Student: A lone tyrosine is the only aromatic residue in this site, among many charged side chains. It belongs to an RNA polymerase sigma-70 region 4 domain-containing protein from Senegalia massiliensis, and the binder is a nanobody.

The target sequence: MEIINSINDLYKMLEIWEIRLQAYEEEKKAIEKLGKFGGPKEIGAVDYSQPRVSGGGGQLDFDETLSLLHRIENHISIHEDNIKNIKSKIKSIEDKVNEFEGIDYKVVYYRDIKGMTLQQIADKLNYSKRQIERISSRNKKCI

The starting nanobody: QVQLQESGGGLVQAGGSLRLSCAASGNISSILYTGWYRQAPGKEREFVAAIDRIDDTEYADSVKGRFTISRDNAKNTVYLQMNSLKPEDTAVYYCASNQGEYWGQGTQVTVSS

In silico complex, binder last:
């Protein structure tokens, strides 16, 4: 079951990176709202010398908004790339499990990692529900 | 608990397209597998398509090449793009997590000839 633990660790990493990406996306939305209300003050001329922090309004000038958005977009891109790489690693390991592991490992994998019910596993592996129930019972979930 | 809400159903002519949405809320970290099922009047509910957390997809043979399942993690939403619709695609479409642990209320799709 060591390969199951390694896959589970990768899914934990994926969750952490997904949470971080969501936080950056929420921050991006907040900054976009601030920039919408604090757009350029003068048509044809932009005053970059004055920040527009009103204590409660939370407005940013145009240059500050662009700078913050660029930094956040860089973070989003990095996190998207890492998520893609983690998903690719998981897929590669799962393909090896499905190719080389016996029925007991597959049942434990689909039950514990993929979250499938015993009926779903039976349908997917073309086994009866009773066969899968026996296999699941002899492979009780460990810590 | 997980709550699933379907939307995007409606009436469309044969050959047309619809996009169904399944928005998830609640304890969404427990969702490992999301699928679409459909049930026509007087028939058993049947599998349509599914997607897992790493974007691996499955399709029923009857919809391969016409339907596409996808996910938007930022919106916690799974989509079913249905193209080249046929009258036999008429059904109530259900979104389900973990193959039936959680179900939505369903959305009607009607394809007229």
């Amino acid at each position: 079951m060591e390969i199951i633990n390694s896959i589970n660790d990768l899914y934990k990493m994926l969750e952490i990176w997904e949470i971080r990406l969501q936080a950056y996306e929420e921050e991006k939305k907040a900054i976009e709202k601030l920039g919408k209300f604090g757009g350029p003050k003068e048509i044809g001329a932009v005053d970059y010398s004055q920040p527009r922090v009103s204590g409660g309004g939370g407005q940013l000038d145009f240059d500050e908004t662009l700078s913050l958005l660029h930094r956040i977009e860089n973070h989003i891109s990095i996190h998207e790339d890492n998520i893609k790489n983690i998903k690719s690693k998981i897929k590669s390991i799962e393909d090896k499990v499905n190719e080389f592991e016996g029925i007991d490992y597959k049942v434990v994998y689909y039950r514990d990692i993929k979250g499938m019910t015993l009926q779903q596993i039976a349908d997917k592996l073309n086994y009866s529900k009773r066969q899968i129930e026996r296999i699941s019972s002899r492979n009780k979930k460990c810590i | 608990q997980v709550q699933l809400q379907e939307s995007g159903g409606g009436l469309v002519q044969a050959g047309g397209s619809l996009r169904l949405s399944c928005a998830a809320s609640g304890n969404i970290s427990s969702i490992l597998y999301t699928g679409w099922y459909r049930q026509a009047p007087g028939k058993e509910r049947e599998f349509v398509a599914a997607i897992d957390r790493i974007d691996d997809t499955e399709y029923a043979d009857s919809v391969k090449g016409r339907f596409t399942i996808s996910r938007d993690n930022a919106k916690n939403t799974v989509y079913l793009q249905m193209n080249s619709l046929k009258p036999e695609d008429t059904a109530v479409y259900y979104c389900a997590s973990n193959q039936g642990e959680y179900w939505g209320q369903g959305t009607q799709v009607t394809v007229s000839s």

Tutor: All structures and binding effects here are inferred by computation, not observed. Numbering runs sequentially along each chain, with no antibody scheme. Each candidate is compared with its parent, the best design so far.

Student: What comes of L to I at position 32, in CDR1?

Tutor: It is expected to hurt, so the starting design stays the parent. Neither version can be placed reliably on the target, so contacts cannot explain the difference.

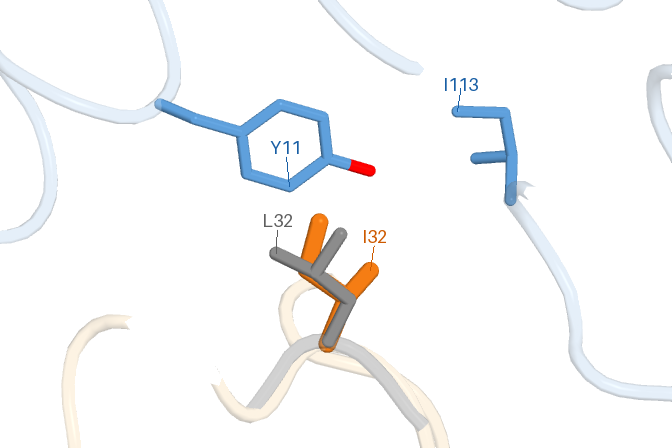
L to I at position 32 near target Y11 and I113, with the old binder overlaid on the new pose, the old side chain gray, the new orange and target residues blue. Throughout, dashed lines are the polar contacts of just the one model drawn; the text counts only contacts that most of the models share.

Student: How about E to Q at position 58 in CDR2, with N to S at position 98 in CDR3?

Tutor: The pair is predicted to be advantageous, and this candidate becomes the parent. The nanobody now has a credible placement, with its Q58 against target K124 and its S98 against target G115. One change removes a negative charge and the other shortens a side chain beside a target loop. Either could be responsible.

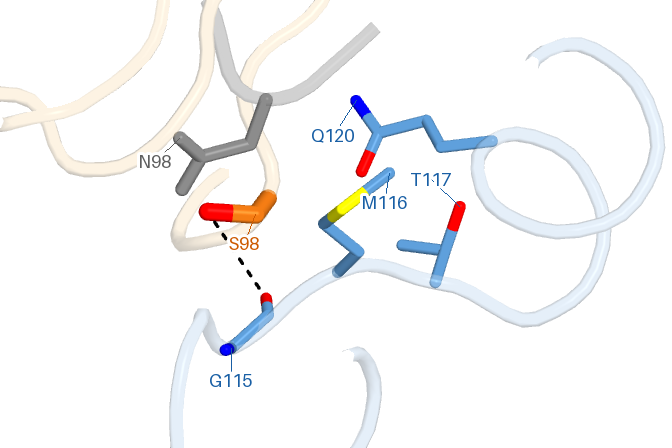
N to S at position 98, with target G115, M116, T117 and Q120.

Student: And L to K at position 32 with Y to T at position 33, both in CDR1?

Tutor: These are expected to help, and both carry forward. Binder L32 only grazes target K114, whereas K32 hydrogen-bonds to the backbone of target D112 and rests on G115. Binder Y33 lies against target M116 and Q120, while the smaller T33 bonds to the backbone of K114.

The whole nanobody shifts. Its R53 and Q99 gain hydrogen bonds to the target backbone at I113 and R111 respectively, and its D56 forms a salt bridge with K114. In exchange, binder Y37 lets go of target D123, and R53 leaves L14 and E18. Polar side chains plausibly suit the backbone groups exposed where this target helix ends.

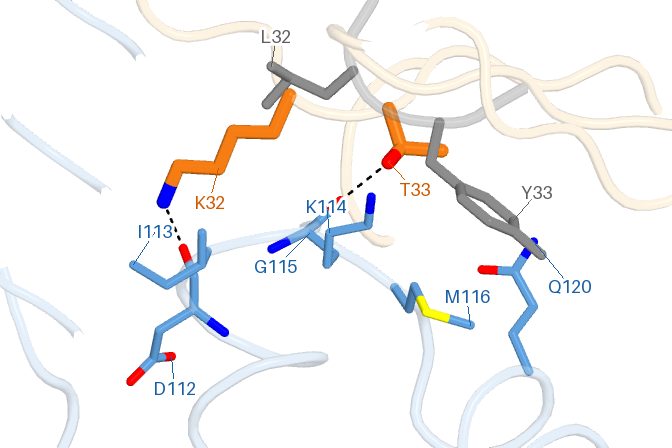
L to K at position 32 and Y to T at position 33, with target D112 through M116 and Q120.

Student: What about I to L at position 54 and D to F at position 55, in CDR2?

Tutor: They are predicted to be severely damaging and are dropped. The parent's I54 nestles among target Y11, K87, I90 and K91, and its D55 forms a salt bridge with K87. The candidate has no dependable placement. Altered shape, lost charge or both may be the cause.

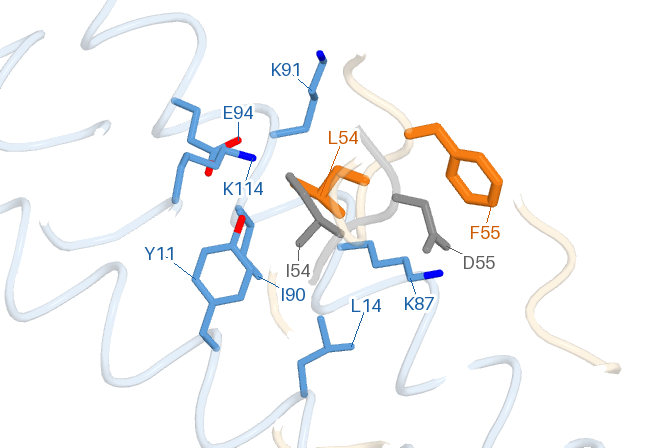
I to L at position 54 and D to F at position 55, with target Y11, K87, I90 and K91.

Student: Suppose the only change is D to W at position 55.

Tutor: That is expected to hurt badly, so D55 stays. Tryptophan cannot pair with the charge of target K87, and no convincing arrangement remains. The position seems to need a small acid, although added bulk and lost charge cannot be told apart.

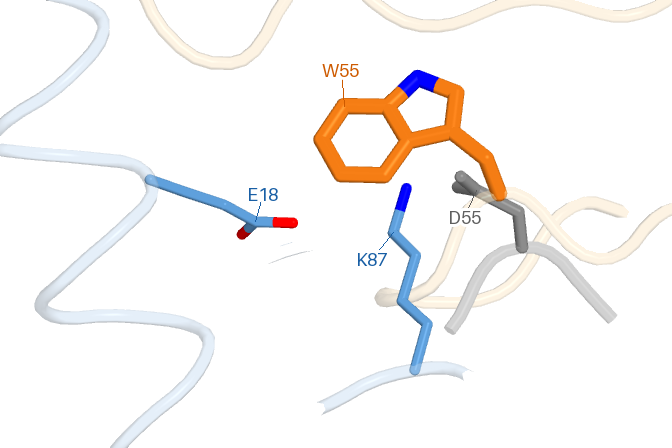
D to W at position 55, with target E18 and K87.

Student: How does I to F at position 54 fare with S to A at position 98?

Tutor: Heavy damage is predicted, and the parent stands. With the nanobody no longer reliably placed, only the old contacts offer clues. Binder S98 now just brushes target G115, while I54 is surrounded by Y11, K87, I90 and K91. A ring might crowd that space, but neither change is isolated.

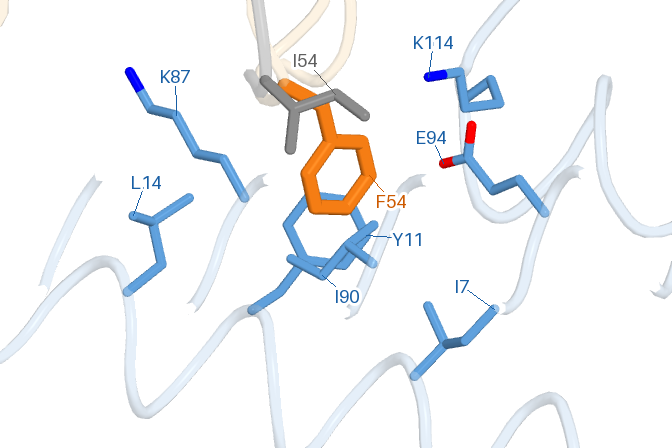
I to F at position 54, overlaid on the parent's pose, with target Y11, L14, K87 and I90.

Student: What of D to E at position 52 and R to F at position 53, in CDR2?

Tutor: Together they are expected to hurt greatly, and neither is kept. Binder D52 lies against target K114 in a salt bridge, while R53 leans on target Y11 and hydrogen-bonds to the I113 backbone. The candidate has no trustworthy fit. Glutamate may overreach, and a phenylalanine side chain cannot donate that hydrogen bond.

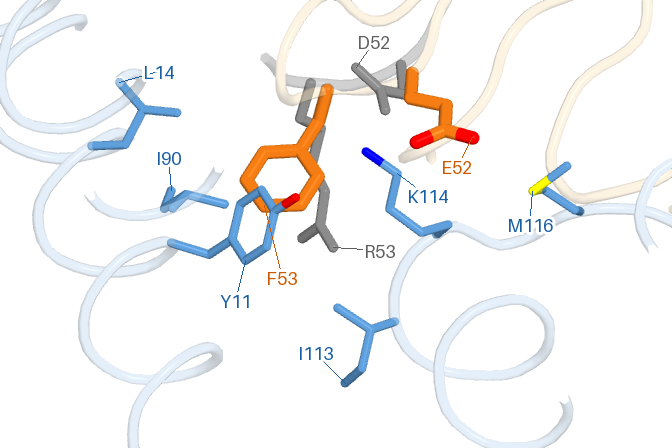
D to E at position 52 and R to F at position 53, overlaid on the parent's pose, with target Y11, I113 and K114.

Student: And D to E at position 56 with Q to M at position 58, both in CDR2?

Tutor: This candidate is predicted to be strongly damaging and is set aside. Binder D56 bridges target K91 and K114, near the like-charged E94, but E56 pairs only with K91. Where binder Q58 skims target M116, Q120 and D123, M58 presses against them and K124. Binder K32 gains contact with K114, yet hydrogen bonds from binder R53 to I113 and from binder N73 to E18 disappear. Extra packing apparently fails to repay the lost polar contacts.

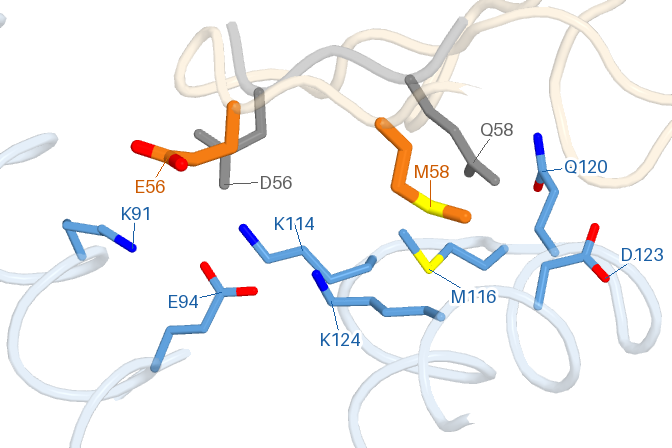
D to E at position 56 and Q to M at position 58, with target K91, K114, M116, Q120, D123 and K124.

Student: What follows from D to N at position 52 with R to D at position 53?

Tutor: They are expected to hurt severely, leaving the parent in place. No reliable complex emerges. Binder N52 lacks the charge that pairs with target K114, and D53 lacks arginine's reach along target Y11 and its donors for the I113 backbone. Either loss could matter.

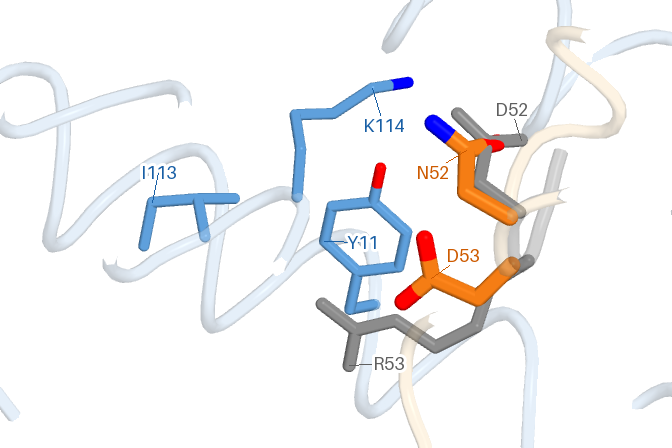
D to N at position 52 and R to D at position 53, overlaid on the parent's pose, with target Y11, I113 and K114.

Student: How about D to E at position 56 with S to D at position 98?

Tutor: The pair is predicted to be tolerated, with no clear gain, so it is not adopted. Here binder E56 keeps the salt bridges to target K91 and K114, and D98, like serine, hardly meets G115. Binder R53 loses its bond to I113, while binder S29, K32 and R53 gain packing. Glutamate can therefore fit at 56, which casts suspicion on the earlier M58 without proving it at fault.

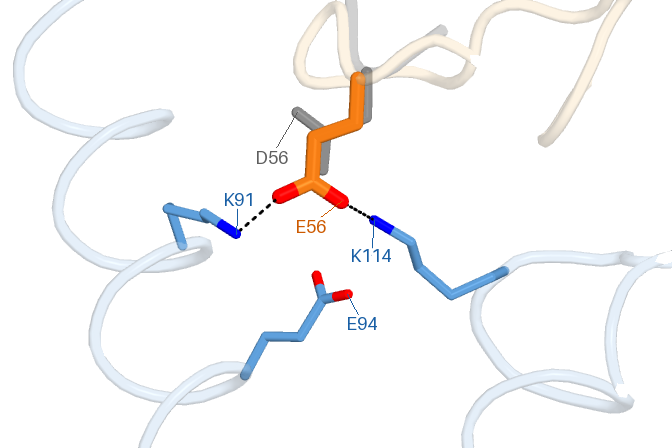
D to E at position 56, with target K91, E94 and K114.

Student: What does T to Q at position 33 do?

Tutor: It is predicted to be advantageous, giving a new parent. Binder T33 bonds to the backbone of target K114, whereas the longer Q33 hydrogen-bonds to Q120. Binder Q58 also gains a bond to the Q120 backbone, and binder N27 bonds to target E15 and touches I19, although Q99 loses a backbone bond to target G115. Glutamine's combination of reach and polarity probably suits this gap.

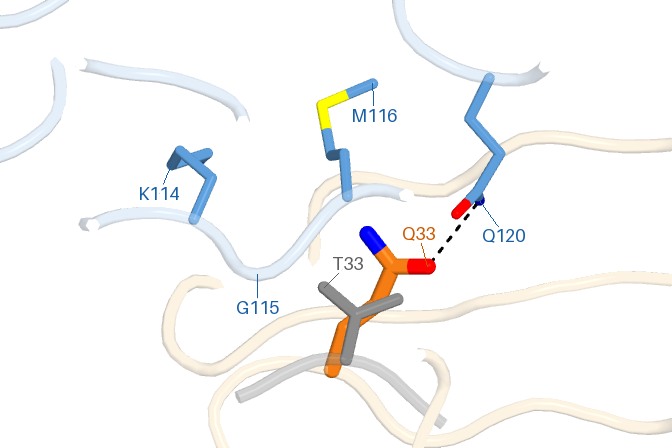
T to Q at position 33, with target K114, G115, M116 and Q120.

Student: And S to Q at position 98?

Tutor: The change is predicted to be tolerated but neutral, so serine stays. Binder S98 lightly brushes target G115, T117 and Q120, and Q98 is similarly marginal at G115 and T117. Binder N27 slips off I19 at little apparent cost.

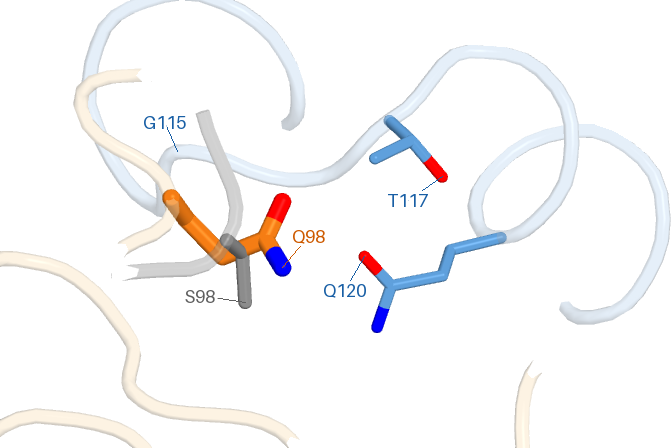
S to Q at position 98, with target G115, T117 and Q120.

Student: What about Q to N at position 33?

Tutor: It is expected to hurt, and Q33 is retained. Binder N33 settles against target G115 instead of bonding to Q120. Binder N27 also loses E15 and I19, and R53 loses its bond to I113. The same amide on a chain one carbon shorter seems unable to reach.

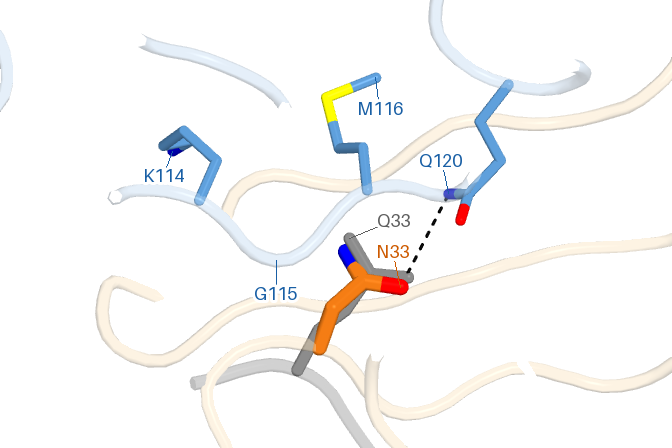
Q to N at position 33, with target K114, G115, M116 and Q120.

Student: How do K to L at position 32 and Q to L at position 33 turn out?

Tutor: They are predicted to be highly damaging and are discarded. Both leucines contact target G115, and L33 also meets M116, but the hydrogen bonds to the D112 backbone and Q120 vanish. Binder N27 loses its contacts and Q58 its backbone bond, despite gains at binder D52, D56 and Q99. This patch seems to reward hydrogen bonding over greasy contact.

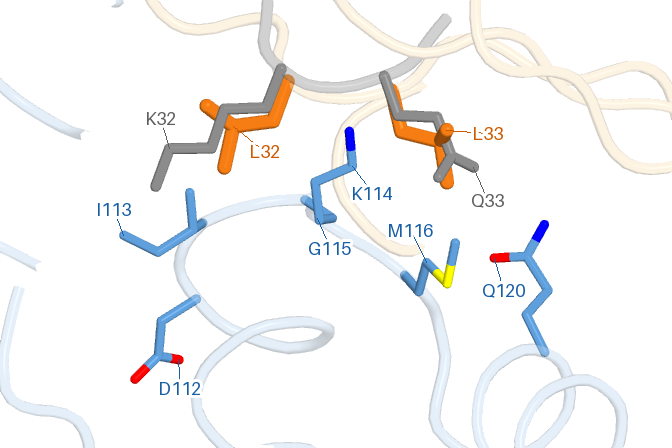
K to L at position 32 and Q to L at position 33, with target D112 through M116 and Q120.

Student: And Q to I at position 33 with I to L at position 54?

Tutor: This pair is expected to hurt a great deal, so the parent holds. Binder I33 touches target G115 without bonding to Q120. Binder L54 keeps K87 and I90 but loses Y11 and K91, suggesting that isoleucine's branching fits better. Binder N27's contacts and R53's backbone bond go too. The blame cannot be divided between the changes.

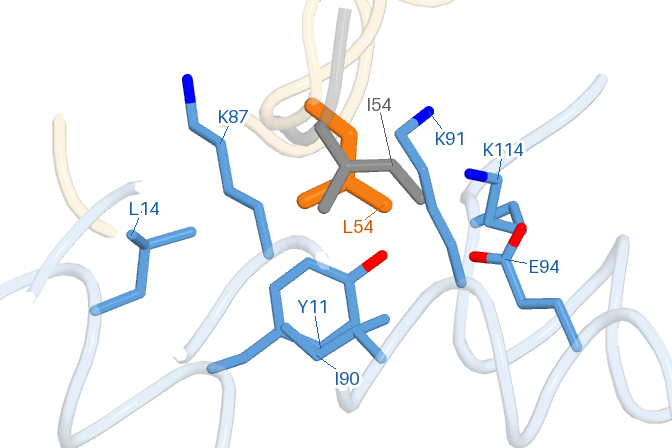
I to L at position 54, with target Y11, K87, I90 and K91.

Student: Which design is best overall?

Tutor: The one carrying L to K at position 32, Y to Q at position 33, E to Q at position 58 and N to S at position 98. It is predicted to be far better than the start, with a confidently modelled interface.

Its sequence: QVQLQESGGGLVQAGGSLRLSCAASGNISSIKQTGWYRQAPGKEREFVAAIDRIDDTQYADSVKGRFTISRDNAKNTVYLQMNSLKPEDTAVYYCASSQGEYWGQGTQVTVSS

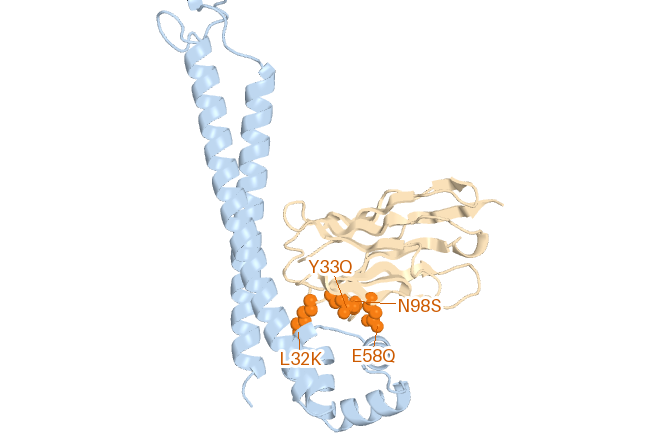
The final complex, with the target pale blue, the binder pale orange and side chains differing from the start as orange spheres.

Student: So what does this target want from a binder?

Tutor: The predictions favor acids at binder positions 52, 55 and 56, facing target K87, K91 and K114. Between them, binder R53 reaches the I113 backbone, and I54 fits against Y11 and I90. Around the target loop, they favor hydrogen-bonding side chains: binder K32 for the D112 backbone, Q99 for the R111 and M116 backbones, and Q33 and Q58 for Q120. Binder N27 engages E15, and framework R71 and N73 engage E18, though no candidate probes them.

Position 98 looks permissive. The predictions argue against shortening Q33 to asparagine, trading the polar contacts for hydrophobic ones, or putting aromatic rings at positions 53 to 55, though much of that evidence comes from paired changes.